Researcher: The target is small ribosomal subunit protein bS6 from Cyanophyceae: MSHSYELVYILRPDLTEEQVQQVVNKYRDLLIEQKAEDVQIKIWGKRRLAYPIAKHQDGTYVQVNYTGDGTQVAPVERAMRLSDEVIRYLTIKLEEKKSAAKASESAQADKAEV

The starting nanobody, numbered sequentially, is: ELQLVESGGGLVQAGGSLTVSCAASGFTFGIDVMGWSRQAPGKERELVAAIYLGVWTRYADTVKGRFTISRDNAKNTLYLQMNSLKPEDTAMYYCAASKFRSTTEYGGNFDYWGQGTQVTVSG

Folding the sequences together gives this model.
Amino acid sequence: MSHSYELVYILRPDLTEEQVQQVVNKYRDLLIEQKAEDVQIKIWGKRRLAYPIAKHQDGTYVQVNYTGDGTQVAPVERAMRLSDEVIRYLTIKLEEKKSAAKASESAQADKAEV
Amino acid sequence: ELQLVESGGGLVQAGGSLTVSCAASGFTFGIDVMGWSRQAPGKERELVAAIYLGVWTRYADTVKGRFTISRDNAKNTLYLQMNSLKPEDTAMYYCAASKFRSTTEYGGNFDYWGQGTQVTVSG
């Protein structure tokens, strides 16, 4: 069964923009390798964390929306858990709807309101 | 342990506005998801809005454009601004939170719940 997923992750604040893009590309490519579809990426930039993580007060926030059957989640999260760059990650399984394509649009609109 | 206490509920006329608040106290480290759920009499509890990692927001279709969730990290307080209220918004509103542990399902169970604050919309 195909579902919409939203992966949000936070990178160490001391990465350059080029390093950020390299990391983002790595996880995009991993998602595609794991047969994710409709991968949409938004880099929200450096922001203050809600609480310190690994002694960092800030982090670079990245949002990824994709369609998949759930088999993408474990390998991507495992890769993130083992990385030196990712300090937090969270995958949100969105409600199953006929309008799976709207999940990406809704997440972008919600972000614009914050 | 984490405790959530809602406030700000009350009686309001249709078309009006109301803000409900949720004060979080105790151990708040690692709380990655917070949200508001509501339950009207005779209905199932439904997720109204959630905020992830302090930044990303999602809303139920029934409240999108009218409600705004926000979190003041310094005060450990979650807010729900409710505008253009309708009688159908009448419900007990609950604050909820989850620790980071695994994949989070939108509309799924939260680890921690408040006792709720009643919002009644007349007219």
């Amino acid at each position: 069964m195909s579902h919409s997923y939203e992966l949000v992750y936070i990178l160490r604040p001391d990465l350059t923009e080029e390093q950020v893009q390299q990391v983002v590309n790595k996880y995009r490519d991993l998602l595609i390798e794991q047969k994710a579809e409709d991968v949409q990426i938004k880099i929200w930039g450096k922001r203050r964390l809600a609480y310190p993580i690994a002694k960092h007060q800030d982090g670079t926030y990245v949002q990824v929306n994709y369609t998949g059957d759930g088999t993408q989640v474990a390998p991507v999260e495992r890769a993130m858990r083992l990385s030196d760059e990712v300090i937090r990650y969270l995958t949100i399984k969105l409600e199953e709807k006929k309008s799976a394509a709207k999940a990406s649009e809704s997440a972008q609109a919600d972000k614009a309101e914050v | 342990e984490l405790q959530l206490v809602e406030s700000g509920g009350g009686l309001v006329q249709a078309g009006g506005s109301l803000t409900v608040s949720c004060a979080a106290s105790g151990f708040t480290f690692g709380i990655d998801v917070m949200g508001w759920s509501r339950q009207a009499p005779g209905k199932e509890r439904e997720l109204v809005a959630a905020i992830y990692l302090g930044v990303w927001t999602r809303y139920a279709d029934t409240v999108k454009g009218r409600f705004t969730i926000s979190r003041d990290n310094a005060k450990n307080t979650l807010y729900l601004q409710m505008n253009s209220l309708k009688p159908e918004d009448t419900a007990m509103y609950y604050c909820a939170a989850s620790k980071f542990r695994s994949t989070t399902e939108y509309g799924g169970n939260f680890d921690y719940w408040g006792q709720g604050t009643q919002v009644t919309v007349s007219g």

Modeller: All structures and outcomes here are computed predictions, untested by experiment.

Researcher: In the binder, CDR1 Asp32 hydrogen-bonds to target Tyr51 and forms a salt bridge with Arg88, while CDR3 Phe100 rests against target Arg88, Tyr89 and Leu90. Is the D32L, F100A variant worth pursuing?

Modeller: No, it is predicted to bind worse. It has no reliable placement on the target, and neither swap can be blamed alone.

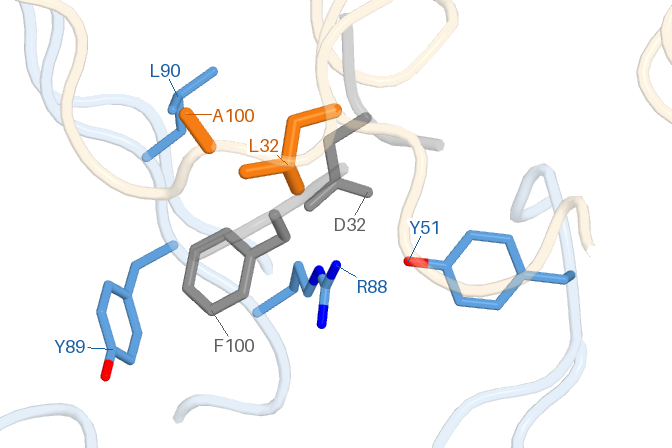
D32L and F100A, with old side chains gray, new ones orange, and target Tyr51, Arg88, Tyr89 and Leu90 blue. Dashes in these pictures mark polar contacts in a single prediction; the description keeps to bonds found in a majority of the models.

Researcher: What happens when that same phenylalanine changes alone, as F100D?

Modeller: Predicted binding stays about level. Aspartate makes no lasting contact, which suggests the ring contributes little.

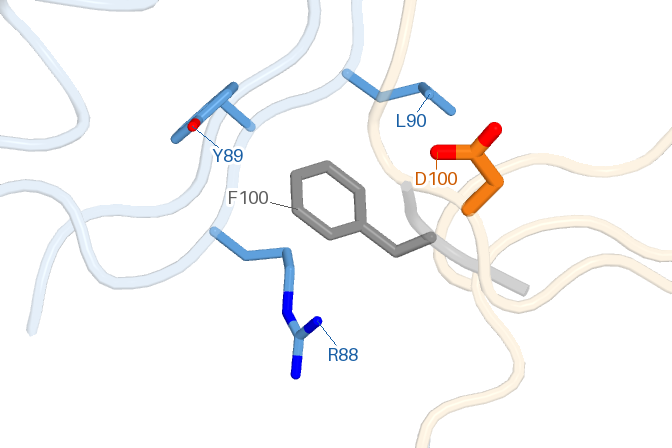
F100D beside target Arg88, Tyr89 and Leu90.

Researcher: CDR3 Thr104 forms backbone-to-backbone hydrogen bonds with target Thr91 and Lys93. How does T104N rank when combined with D32T, at the salt bridge?

Modeller: Below the working design in predicted binding. The pose is uncertain, so contacts cannot say why.

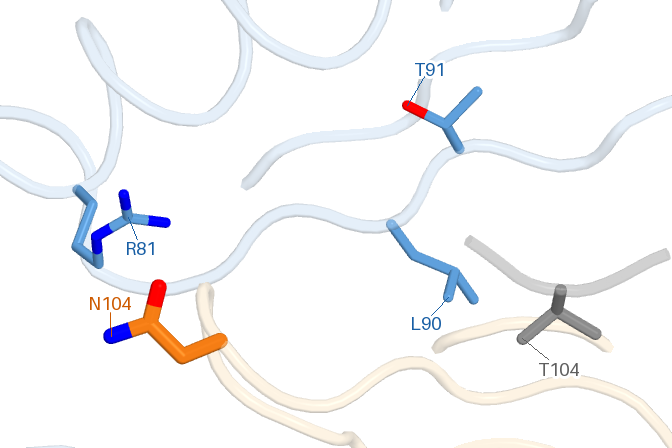
T104N overlaid on the earlier pose, with target Arg81, Leu90 and Thr91.

Researcher: CDR3 holds target Lys93 through a salt bridge from Glu105 and a backbone bond from Tyr106. Would E105Y with Y106F be an upgrade?

Modeller: No, the prediction is more of a wash. Both new residues only graze Lys93, and binder Arg58 leaves target Leu94. That charge pair seems dispensable.

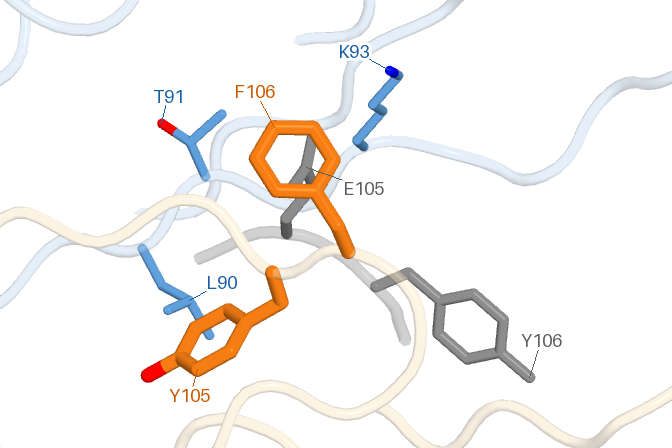
E105Y and Y106F near target Leu90, Thr91 and Lys93, with the old binder overlaid on the new pose.

Researcher: In CDR2, Arg58 pairs with target Glu6 and touches Leu94, while Tyr59 meets target Asp110. What is the expected effect of R58N with Y59N?

Modeller: They are expected to diminish binding, and no dependable pose emerges. The shorter asparagines may fail to reach those partners.

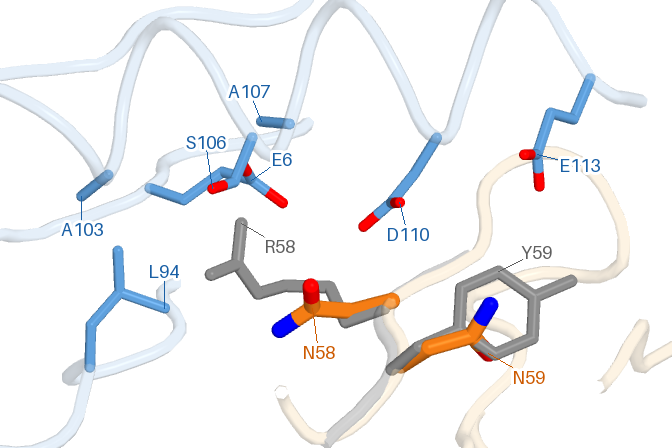
R58N and Y59N overlaid on the earlier pose, with target Glu6, Leu94 and Asp110.

Researcher: CDR2 Thr57 only brushes target Asp110, Lys111 and Val114. Is T57N beneficial, detrimental or neutral?

Modeller: Detrimental in the prediction, with the placement unresolved. Such faint contacts don't explain it, though branched threonine might support the binder's own strand.

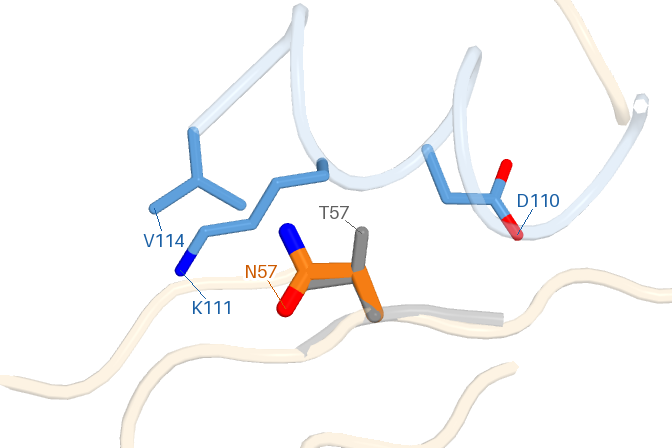
T57N overlaid on the earlier pose, with target Asp110, Lys111 and Val114.

Researcher: CDR2 Val55 sits against target Arg47 and Tyr61. Is V55D worth pursuing?

Modeller: No, it is predicted to bind worse, without a clear pose. Burying a carboxylate may cost more than the nearby arginine repays.

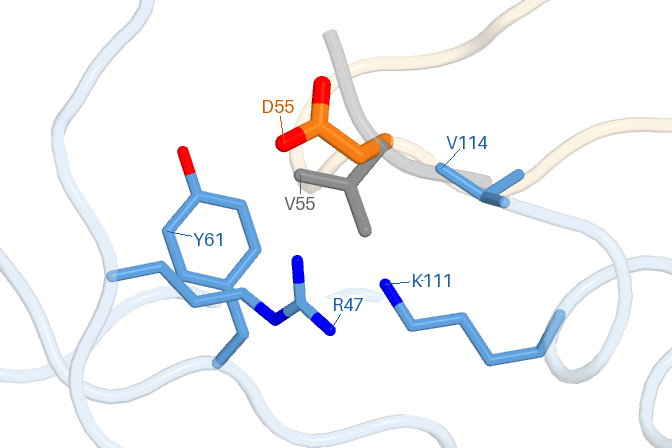
V55D overlaid on the earlier pose, with target Arg47 and Tyr61.

Researcher: Back at the binder's salt bridge to target Arg88 and backbone bonds to Thr91 and Lys93, what happens with D32E and T104E?

Modeller: Predicted binding deteriorates, and the pose is unreliable. Keeping the charge at 32 does not protect this pair, but either swap could be responsible.

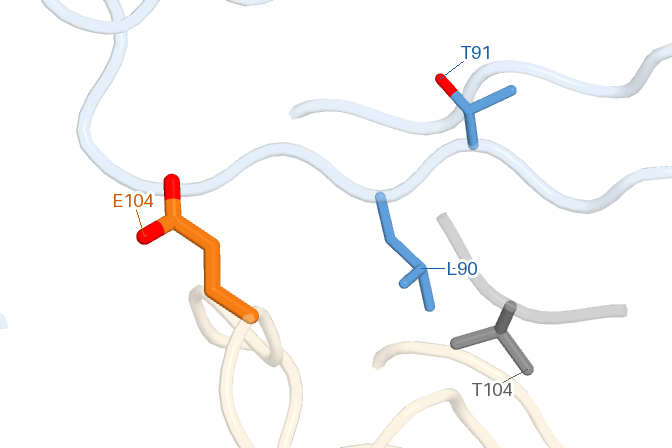
T104E overlaid on the earlier pose, with target Leu90 and Thr91.

Researcher: How does R58K rank, replacing the arginine that meets target Glu6 and Leu94?

Modeller: About level in predicted binding with the working design, which is still the starting sequence. Lysine loses the Leu94 contact but keeps the Glu6 salt bridge, which apparently suffices.

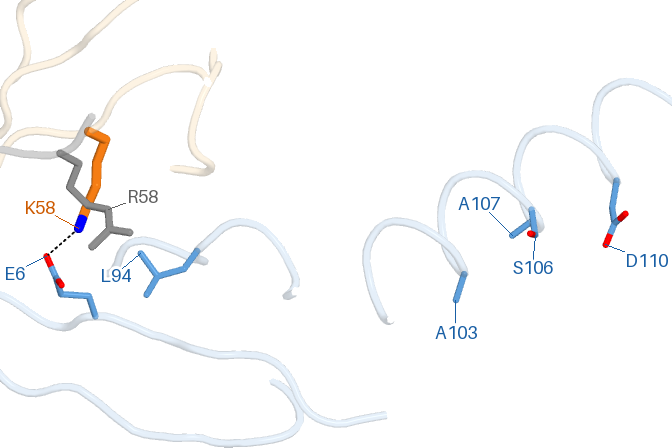
R58K beside target Glu6 and Leu94.

Researcher: CDR1 Phe29 leans on target Tyr51, and binder Thr104 bonds to the target's backbone. Would F29T with T104Y be an upgrade?

Modeller: Yes, a predicted upgrade, and both enter the working design. Thr29 has no stable contact here, while Tyr104 keeps the backbone bonds and adds packing against target Leu90. The pose shifts, and binder Val55 gains target Trp44. Extra nonpolar contact may help, but neither swap earns separate credit.

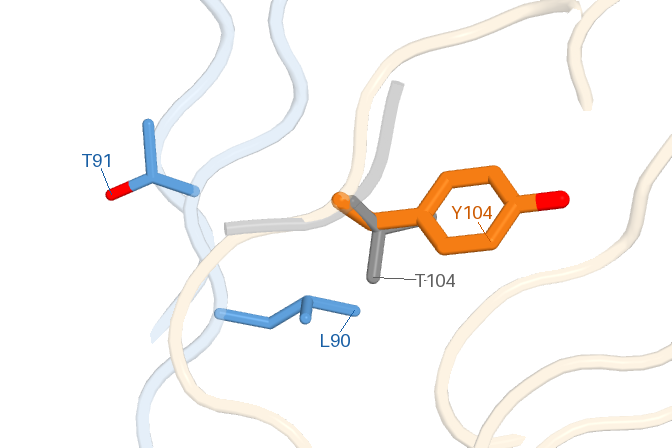
T104Y beside target Leu90 and Thr91.

Researcher: CDR2 Tyr52 covers target Leu90 and Ile92. What should I expect from Y52I?

Modeller: It is expected to diminish binding. Isoleucine scarcely reaches either residue, the binder shifts, and its Leu53 loses target Leu90. The ring probably spans this hydrophobic patch better.

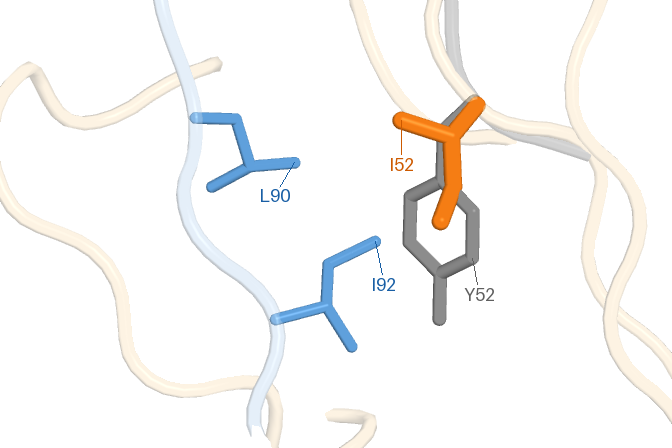
Y52I near target Leu90 and Ile92, with the old binder overlaid on the new pose.

Researcher: Binder Tyr52 lies on that patch, and Arg58 now just rests on target Leu94. Which label fits Y52W with R58M?

Modeller: Detrimental, as modelled, with no trustworthy pose. Tryptophan may be too bulky, or the positive charge at 58 may be missed.

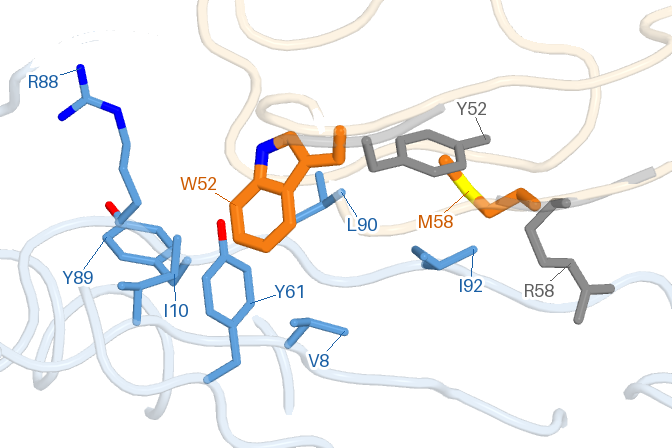
Y52W and R58M, with target Val8, Ile10, Leu90 and Ile92.

Researcher: CDR2 Trp56 contacts target Val8, Trp44, Tyr61 and Gln63, hydrogen-bonding to the last. Is W56V worth pursuing?

Modeller: Yes, it is predicted to bind better and joins the working design. Valine gives up Tyr61 and the hydrogen bond but retains the other packing. The pose moves, and binder Leu53 reaches target Tyr61, so a smaller side chain may let the loop settle more snugly.

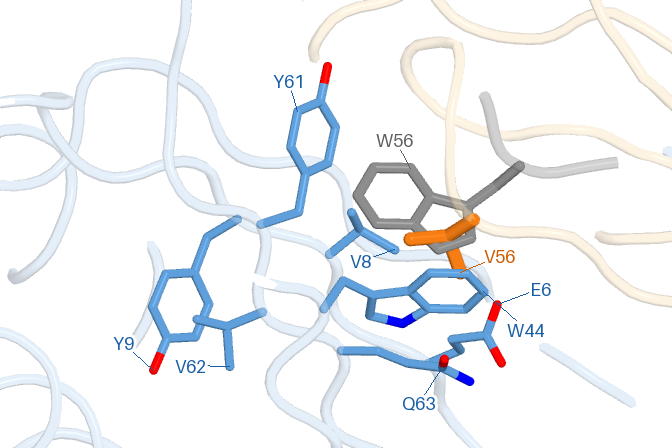
W56V among target Val8, Trp44, Tyr61 and Gln63.

Researcher: In CDR3, Phe100 now only skims target Arg88 and Leu90, while Arg101 presses against the like-charged Arg88. What happens with F100W and R101S?

Modeller: Predicted binding stays about level. Trp100 lies against target Tyr89 and bonds to its backbone, while Ser101 makes no lasting contact. Adding a bond and removing a likely repulsion looks helpful, so the contacts don't explain the tie.

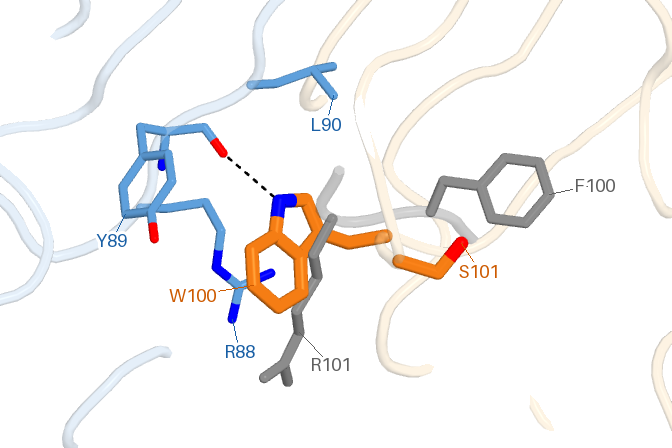
F100W and R101S beside target Arg88, Tyr89 and Leu90.

Researcher: Binder Asp32 still engages target Tyr51 and Arg88. Where does D32Y rank?

Modeller: Roughly level with the working design in the prediction, so it is not kept. Tyrosine hydrogen-bonds to target Arg88 and lies against it and Leu90. In the shifted pose, binder Ile31, Phe100 and Ser102 gain contacts while Leu53 and Thr103 lose some, and these changes plausibly cancel.

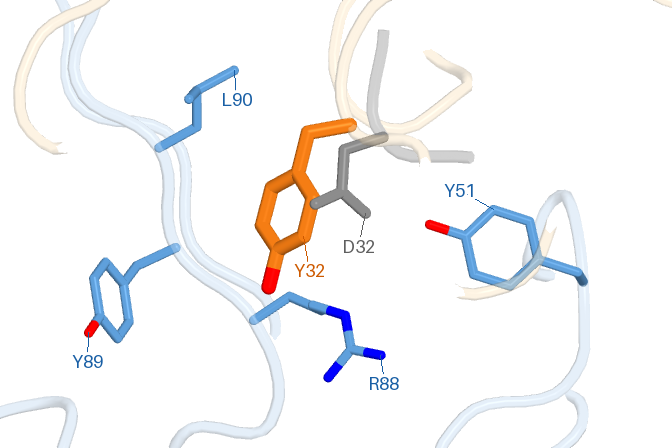
D32Y beside target Tyr51, Arg88 and Leu90.

Researcher: CDR3 Ser102 lightly brushes target Leu90 and Thr91. Would S102G be an upgrade?

Modeller: Yes, a predicted upgrade, and it is carried forward. Glycine touches them just as lightly, but the binder's framework Asn73 gains packing against target Leu49 and a bond to the backbone of Arg48. Glycine's flexibility may help indirectly.

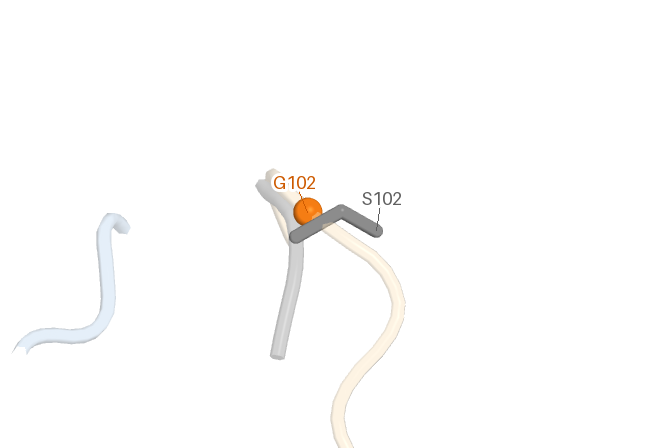
S102G, with no target residue near enough to draw.

Researcher: CDR3 Gly108 has no persistent target contact. What is the expected effect of G108Y?

Modeller: It is expected to diminish binding. Tyrosine finds no steady partner either, so contacts offer no explanation. The loop may need glycine to turn.

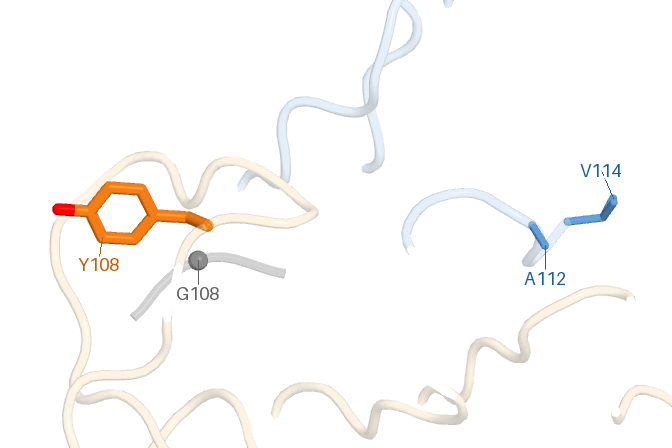
G108Y with target Ala112 and Val114.

Researcher: Which design is best overall?

Modeller: The one carrying F29T, W56V, S102G and T104Y ranks far above the start in predicted binding, with moderate confidence in its interface: ELQLVESGGGLVQAGGSLTVSCAASGFTTGIDVMGWSRQAPGKERELVAAIYLGVVTRYADTVKGRFTISRDNAKNTLYLQMNSLKPEDTAMYYCAASKFRGTYEYGGNFDYWGQGTQVTVSG

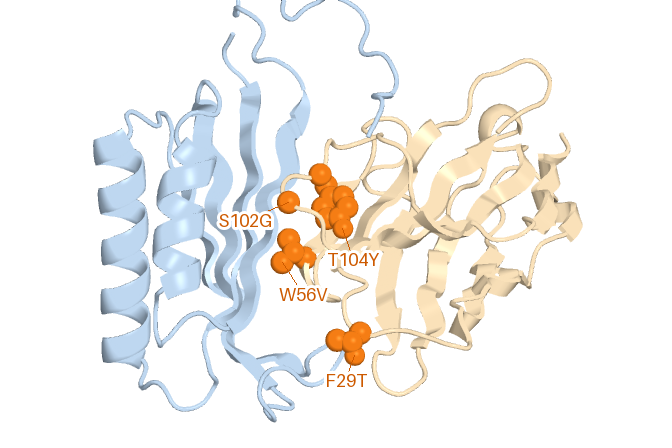
The final complex, with the target pale blue, the binder pale orange and the changed side chains as orange spheres.

Researcher: What does this target want from a binder?

Modeller: The predictions favor hydrophobic CDR2 side chains across the target's strands: Tyr52 over target Leu90 and Ile92, Leu53 against target Val8, Ile10 and Leu90, and compact valines at 55 and 56 beside target Trp44. In CDR3, they favor backbone pairing with target Thr91 and Lys93, supplied by tyrosines at 104 and 106, along with glycines at 102 and 108.

Around that core, binder position 32 suits a partner for target Arg88, either aspartate or tyrosine, and 58 suits arginine or lysine facing target Glu6. Binder positions 100 and 105 appear tolerant. The predictions argue against isoleucine at 52, aspartate at 55, asparagine at 57 and tyrosine at 108, while the other setbacks count only against pairs of swaps.